Engineer: What surface does this nanobody cover on mannose-6-phosphate isomerase from Candidatus Peregrinibacteria?

The target sequence is: MFPVLTNKAMKLRIEEAVAVLKEPWSPVEIGWFNDQVIRLALFRGEYHWHIHEREDEAFLVHNGKLTIQLRDRENIVLHAGEMGVVPKGTEHCPKCEKDTYVLMIEPATLQSEGDR

The starting nanobody is: EVQLVESGGGLVKPGGSLRLSCAASGFTLNTYTMAWFRQAPGKEREFVSKINILGFSKYADSVKGRFTISRDNAKNSLYLQMNSLRAEDTAVYYCARSNYRGMDLSWIWGQGTLVTVSS

The predicted pose of the binder on its target:
């Protein structure tokens, strides 16, 4: 017979999620598809250098301007509406000069206990 | 202070149903991702279901179509309706709230409620 529909199509309103962001660097998960997750966070100032050994990570700037610093490579600068992909194994550090709202599109494994 | 208190566990026969509740206090439930996890004896705690701030929900494959997560914002409570229960659903069930320290997700856990599915 019919299971309860748990995979129905959903519209995501990014601004509704922005409204509940309280702290910088504290993502909320706003969508899930396949083994991927869409996270939204407020970026403020400079994060720390880190590496995801097993996952690529996409960044999409909703509002503001993001600089993704890359170890030994040219930085990626993203304005609102732009996106970049940091491949797995690439050490990087996001920074911004003004409050920037960023979507991260990434495998769900990236958030399970993190990398070393 | 943040608290999560589960209830509704018990003994049920295979094919039966239970409804778990989680009363939340110290925070507004619908401003965080809320989840259910479970831990069977001798096993690691495993994901069961989660619901985000926009009402979007996700389920582990093993429970999809049988379990339904929901919330009541007026009562600040999270629920898990469990139907068509199987022996392998026997576990302690935990209510959880997302807890980000920087960009690292962790969970705030309740004390758990035992569900036993047995003939």
């Amino acid at each position: 017979m019919f299971p309860v529909l748990t995979n129905k199509a959903m519209k995501l309103r990014i601004e509704e999620a922005v409204a509940v962001l309280k702290e910088p660097w504290s993502p909320v998960e706003i969508g899930w598809f396949n083994d991927q997750v869409i996270r939204l966070a407020l970026f403020r100032g400079e994060y720390h250098w880190h590496i995801h050994e097993r996952e690529d990570e996409a960044f999409l700037v909703h509002n503001g301007k993001l600089t993704i610093q890359l170890r030994d490579r040219e930085n990626i600068v993203l304005h609102a509406g732009e996106m970049g992909v940091v491949p797995k194994g690439t050490e990087h550090c996001p920074k911004c000069e003004k409050d920037t709202y960023v979507l991260m599109i990434e495998p769900a494994t990236l958030q399970s206990e993190g990398d070393r | 202070e943040v608290q999560l208190v589960e209830s509704g566990g018990g003994l049920v026969k295979p094919g039966g149903s239970l409804r778990l509740s989680c009363a939340a206090s110290g925070f507004t439930l619908n401003t965080y991702t809320m989840a259910w996890f479970r831990q069977a004896p001798g096993k690691e705690r495993e994901f069961v279901s989660k619901i985000n701030i926009l009402g979007f929900s996700k389920y582990a494959d093993s429970v999809k179509g049988r379990f339904t997560i929901s919330r009541d914002n007026a009562k600040n409570s999270l629920y898990l309706q469990m139907n068509s229960l199987r022996a392998e659903d026997t576990a302690v069930y935990y209510c959880a709230r997302s807890n980000y320290r920087g960009m690292d997700l962790s969970w705030i856990w309740g004390q758990g409620t035992l569900v036993t599915v047995s003939s």

Analyst: It covers a set of strands, with the neighbouring loops and helix. CDR2 gathers around target Trp32, while CDR3 lies against target Trp25, Pro27 and Tyr47. All structures and outcomes here are computed, not measured. Numbering is sequential along each chain, with no antibody scheme.

Engineer: Binder Phe56, in CDR2, rests against target Met10 and Trp32. If we introduce F56Q, should we expect improvement?

Analyst: Yes, improvement is expected, and F56Q is carried forward. Gln56 still touches target Trp32 and adds a hydrogen bond to its backbone. That may outweigh losses nearby, including the salt bridge from binder Lys50 to target Glu29.

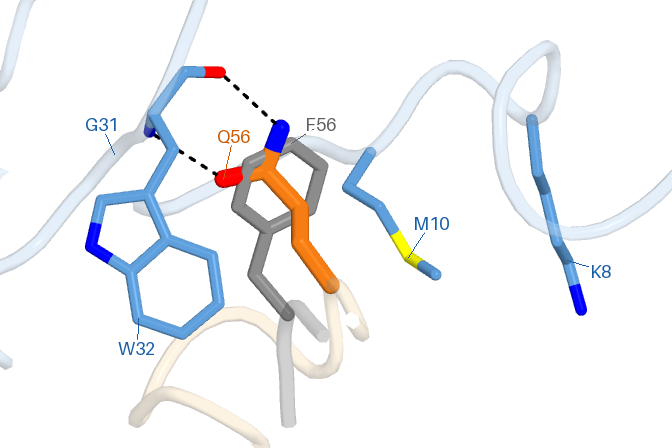
F56Q, with the old side chain gray, the new one orange, and target Met10, Gly31 and Trp32 blue. Only one of the repeated predictions is pictured each time, with dashes for its possible hydrogen bonds; the discussion ignores those that don't recur across predictions.

Engineer: Binder Ser98, in CDR3, has no lasting target contact. Which way does S98Q shift predicted affinity?

Analyst: Neither way, so Ser98 stays. Glutamine reaches target Glu29, but binder Tyr100 stops packing against target Arg39, and the two changes may cancel.

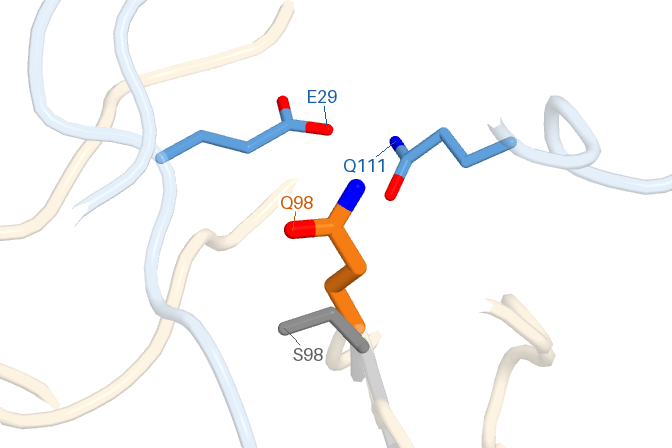
S98Q with target Glu29 and Gln111.

Engineer: Binder Gln56 touches target Trp32 and bonds to its backbone. Is Q56P a stronger binder, a weaker one, or no change?

Analyst: A far weaker one, by prediction, with no reliable bound arrangement. Proline lacks the side-chain amide and restricts the backbone, and either could unsettle CDR2.

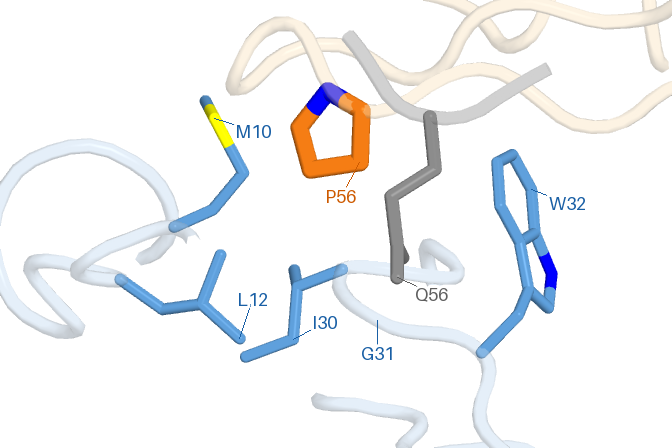
Q56P with target Met10, Gly31 and Trp32.

Engineer: In the best design so far, binder Tyr59 of CDR2 makes no persistent contact. True or false: Y59F boosts affinity.

Analyst: False; predicted affinity stays level, and Tyr59 remains. Phenylalanine makes no persistent contact either, so the hydroxyl seems to matter little.

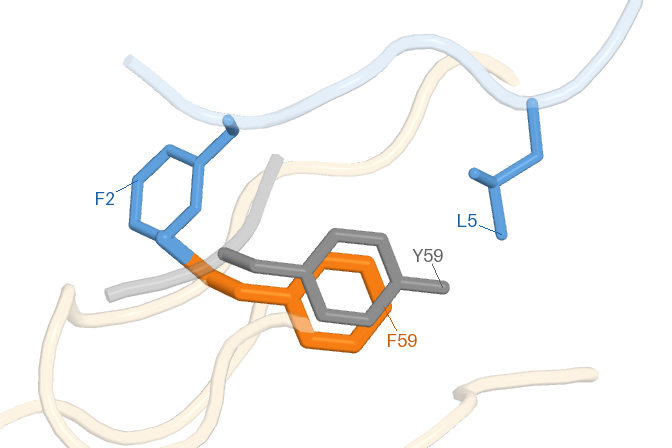
Y59F with target Phe2 and Leu5.

Engineer: Binder Asn52, in CDR2, lies against target Trp32. Should we expect N52R to help?

Analyst: No, expect a steep decline. The model cannot place this variant with confidence. A long, charged arginine probably does not fit so close to the target strand.

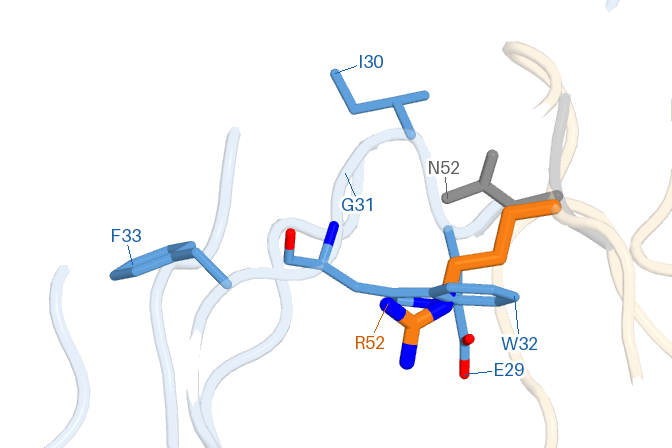
N52R laid onto the earlier design's pose, with target Glu29, Ile30 and Trp32.

Engineer: Back to binder Gln56 and its bond to the target Trp32 backbone. Predict the direction for Q56W.

Analyst: Downward; modelled affinity drops. Tryptophan touches target Met10, Leu12 and Gly31, but the nanobody shifts and the hydrogen bond goes. Binder Thr33 also leaves target Trp32. Extra bulk appears a poor substitute for the amide.

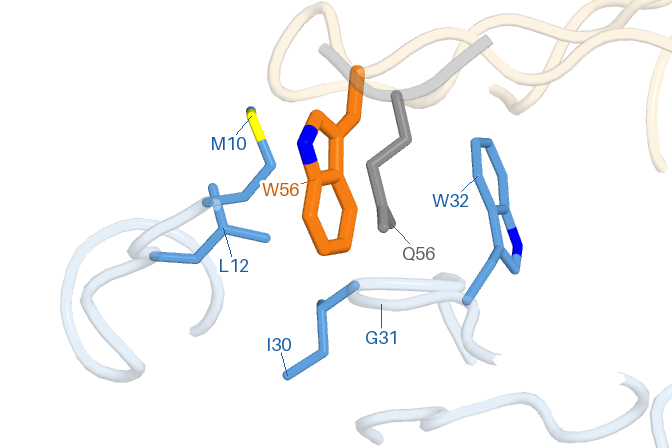
Q56W with target Met10, Leu12, Gly31 and Trp32.

Engineer: Binder Gly102, in CDR3, grazes target Trp25, Ser26 and Pro27. Where does G102L belong: stronger, weaker or unchanged?

Analyst: Much weaker in the prediction, and no trustworthy complex emerges. Leucine may need more room than this part of the loop has.

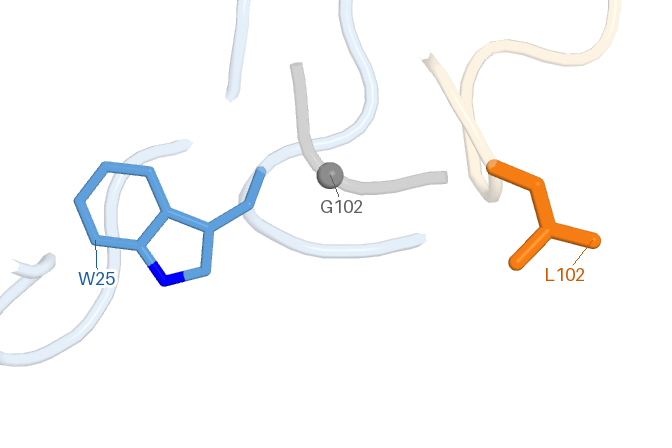
G102L laid onto the earlier design's pose, with target Trp25.

Engineer: Binder Thr33, in CDR1, leans on target Trp32. True or false: T33R raises affinity.

Analyst: False; predicted affinity falls sharply, with no dependable placement. Target Glu29 offers an opposite charge nearby, but arginine is probably too large for the space beside the tryptophan.

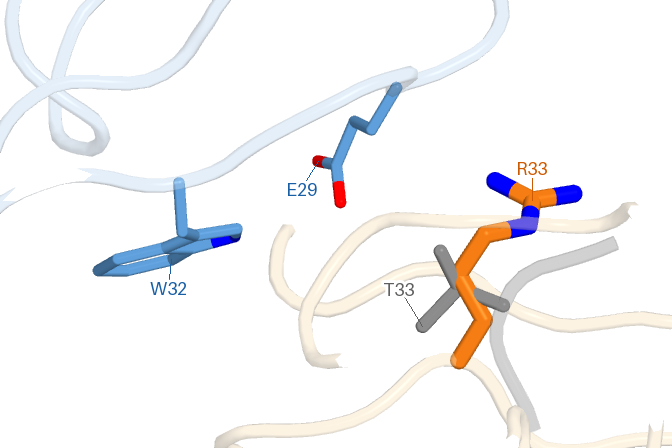
T33R with target Glu29 and Trp32.

Engineer: Binder Leu54, in CDR2, touches target Met10, Lys11, Leu12 and Ile30. Would L54F improve the design?

Analyst: Yes, a large improvement is expected, making F56Q+L54F the best design so far. Phe54 keeps target Leu12 and Ile30 and reaches Glu16 and Ala17 on the helix. The broad ring likely fills the space between helix and strand better. Elsewhere, binder Thr31 gains a hydrogen bond to target Lys22, and binder Met103 pairs backbones with target Trp25.

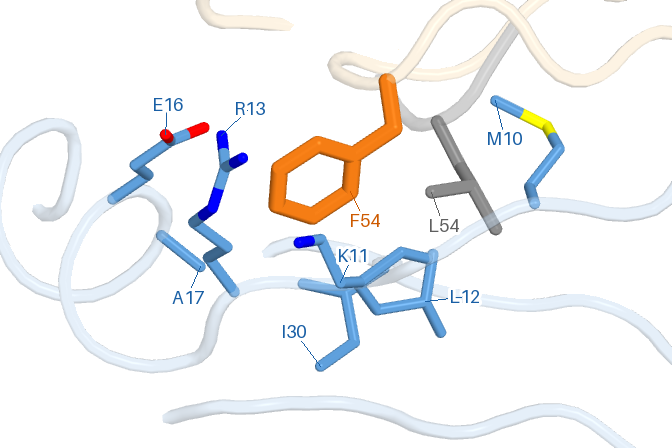
L54F with target Leu12, Glu16, Ala17 and Ile30.

Engineer: Binder Gly102 still only brushes target Trp25, Ser26 and Pro27. Which way does G102M move affinity?

Analyst: Far downward, by prediction, and the binding arrangement is uncertain. Even flexible methionine fares badly, which suggests that leucine's problem is size more than branching.

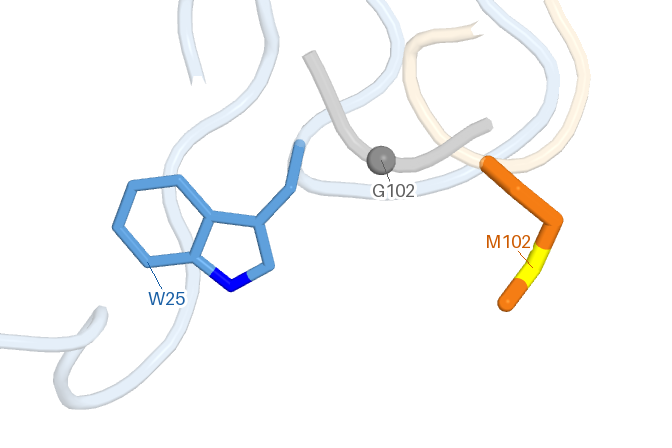
G102M with target Trp25.

Engineer: Binder Asp104, in CDR3, hydrogen-bonds to the backbone of target Ser112 and sits against target Glu113, another negative residue. Sort D104Y: stronger, weaker or no change?

Analyst: Predicted stronger, so the best design so far becomes F56Q+L54F+D104Y. Tyr104 only skims target Gln111, so the gain may come from relieving charge repulsion and letting CDR3 settle. The backbones of binder Tyr100 and Gly102 gain hydrogen bonds to target Ser26 and Trp25, respectively, and binder Met103 reaches target Ala41.

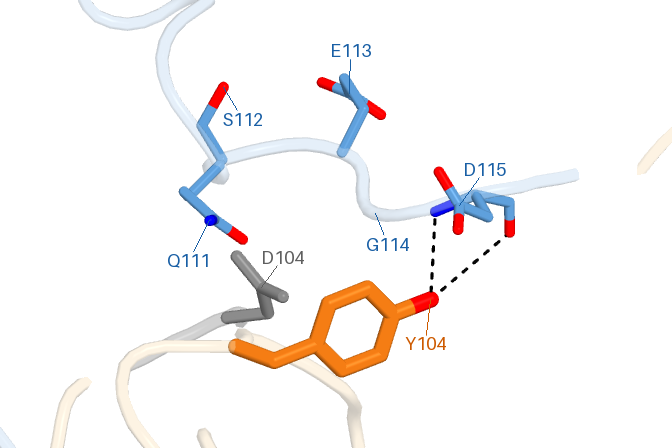
D104Y with target Gln111, Ser112 and Glu113.

Engineer: The backbone of binder Gly102 now bonds to target Tyr47 and the target Trp25 backbone. Should we expect a gain from G102A?

Analyst: No, expect no meaningful change, so glycine stays. Alanine keeps both bonds, although binder Asn52 loses one to the target Ile30 backbone. There seems to be room for a methyl group.

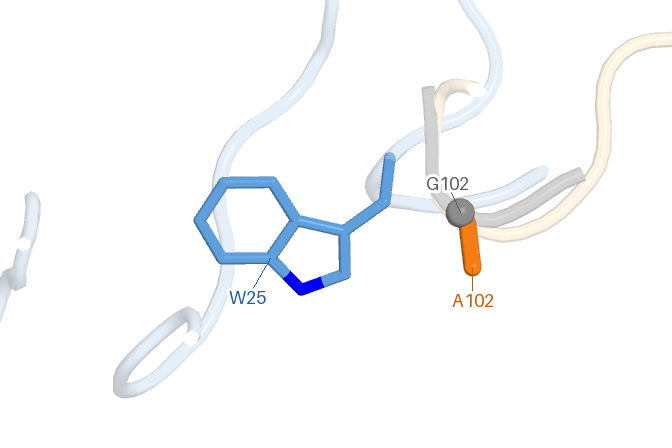
G102A with target Trp25.

Engineer: Binder Arg101, in CDR3, has only glancing contact with target Trp25 and Ser26. Predict the direction for R101P.

Analyst: Downward; computed affinity drops. Proline just brushes target Trp25, and neighbouring binder Gly102 loses its backbone bond to that residue. The rigid ring may bend the loop out of alignment.

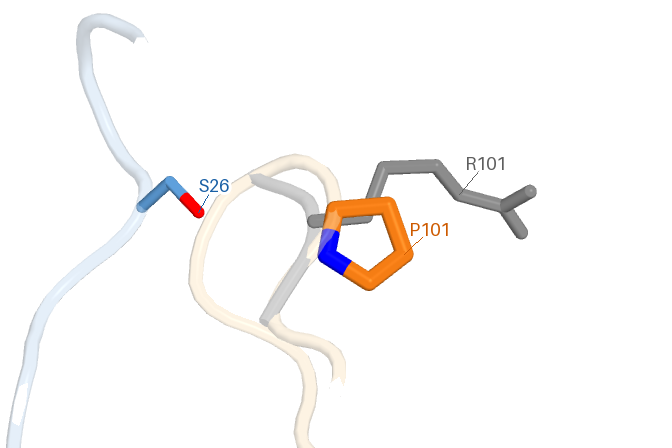
R101P with target Ser26.

Engineer: Binder Gln56 now contacts target Met10 and Trp32, still bonding to the latter's backbone. Is Q56D stronger, weaker or the same?

Analyst: Predicted far weaker. Aspartate retains only target Met10, and binder Gly102 loses its bond to target Trp25. Shorter, charged and unable to donate a hydrogen bond, this side chain probably cannot do glutamine's job.

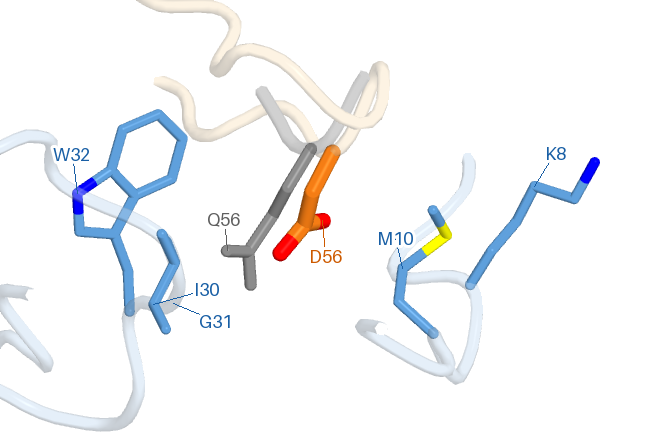
Q56D with target Met10, Gly31 and Trp32.

Engineer: In the best design so far, binder Lys50 of CDR2 again forms a salt bridge with target Glu29, and lies along target Trp32. True or false: K50A boosts affinity.

Analyst: False; expected affinity goes down. Alanine still touches target Trp32 but cannot form the salt bridge, the likely cause. Binder Asn52 and Gly102 also lose hydrogen bonds to the target.

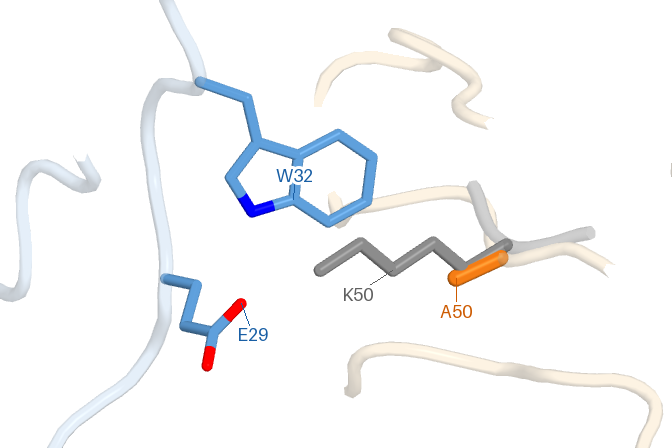
K50A with target Glu29 and Trp32.

Engineer: Take binder Gly102, with its backbone bonds to target Trp25 and Tyr47. If we introduce G102I, should the design improve?

Analyst: No, expect a large decline. Both bonds survive, so the local contacts do not explain it. Farther off, binder Lys50 loses its salt bridge, Asn52 its hydrogen bond, and Tyr100 its packing against target Glu29. Accommodating the bulk may strain the wider interface.

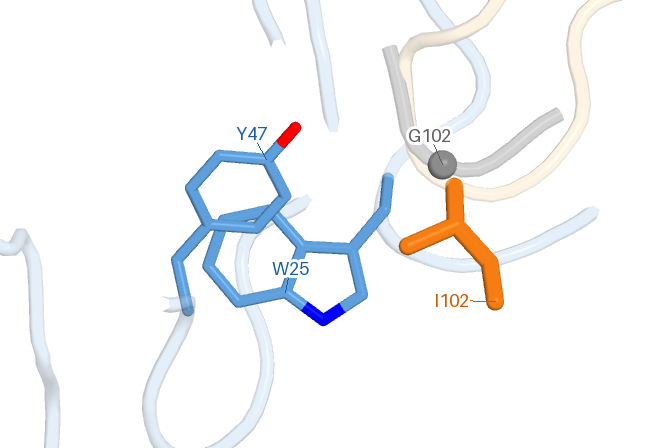
G102I with target Trp25 and Tyr47.

Engineer: Binder Thr33 still rests on target Trp32. In which direction does T33I shift affinity?

Analyst: Steeply downward in the prediction. Isoleucine touches target Glu29 as well as Trp32, but binder Asn52 loses its hydrogen bond and binder Phe54 leaves target Arg13 and Glu16. Together with T33R, this suggests that the site suits a small, perhaps polar, side chain.

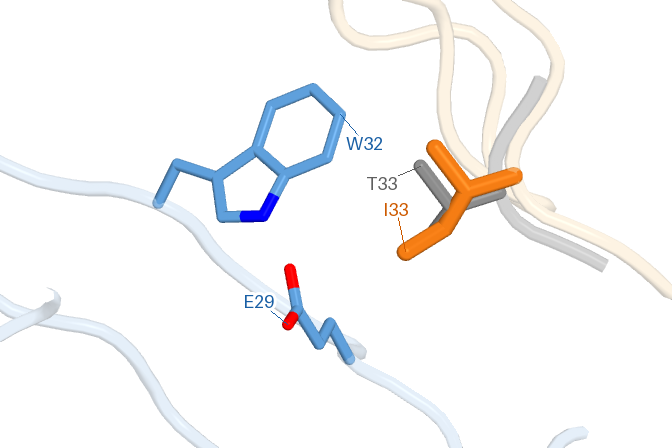
T33I with target Glu29 and Trp32.

Engineer: Which design is best overall?

Analyst: F56Q+L54F+D104Y, which is predicted to bind far better than the start and has a confidently modelled interface.

Its sequence is: EVQLVESGGGLVKPGGSLRLSCAASGFTLNTYTMAWFRQAPGKEREFVSKINIFGQSKYADSVKGRFTISRDNAKNSLYLQMNSLRAEDTAVYYCARSNYRGMYLSWIWGQGTLVTVSS

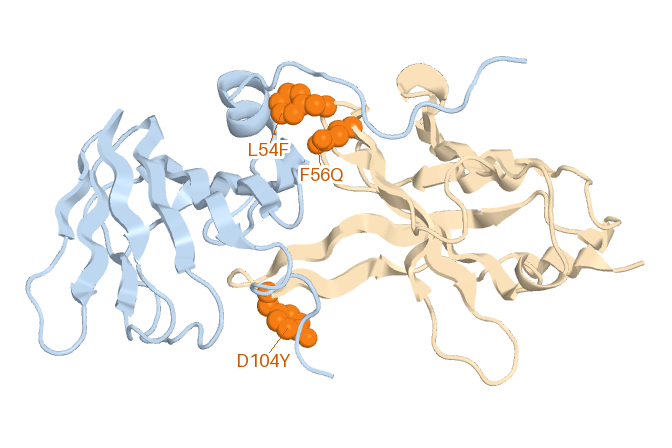
The final complex, with the target pale blue, the binder pale orange, and the side chains of F56Q+L54F+D104Y as orange spheres.

Engineer: What does this target want from a binder?

Analyst: The predictions favor surrounding target Trp32 with binder Thr33, Lys50, Asn52, Gln56 and Lys58. In that group, they favor compact side chains at 33 and 52, a positive charge at 50 to meet target Glu29, and a neutral amide at 56 to bond to the target backbone. An aromatic ring at binder position 54 suits the space between target Leu12, Ile30 and the helix.

In CDR3, they favor glycine or alanine at 102, with the backbone bonded to target Trp25 and Tyr47, and neutral tyrosine over aspartate at 104, near target Glu113. Binder Tyr100 hydrogen-bonds to target Glu29 and Arg39, and binder Met103 covers a hydrophobic patch around target Phe43, though no variant tests either.

They disfavor bulk at binder positions 33, 52 and 102, proline at 56 or 101, tryptophan or aspartate at 56, and losing the lysine at 50.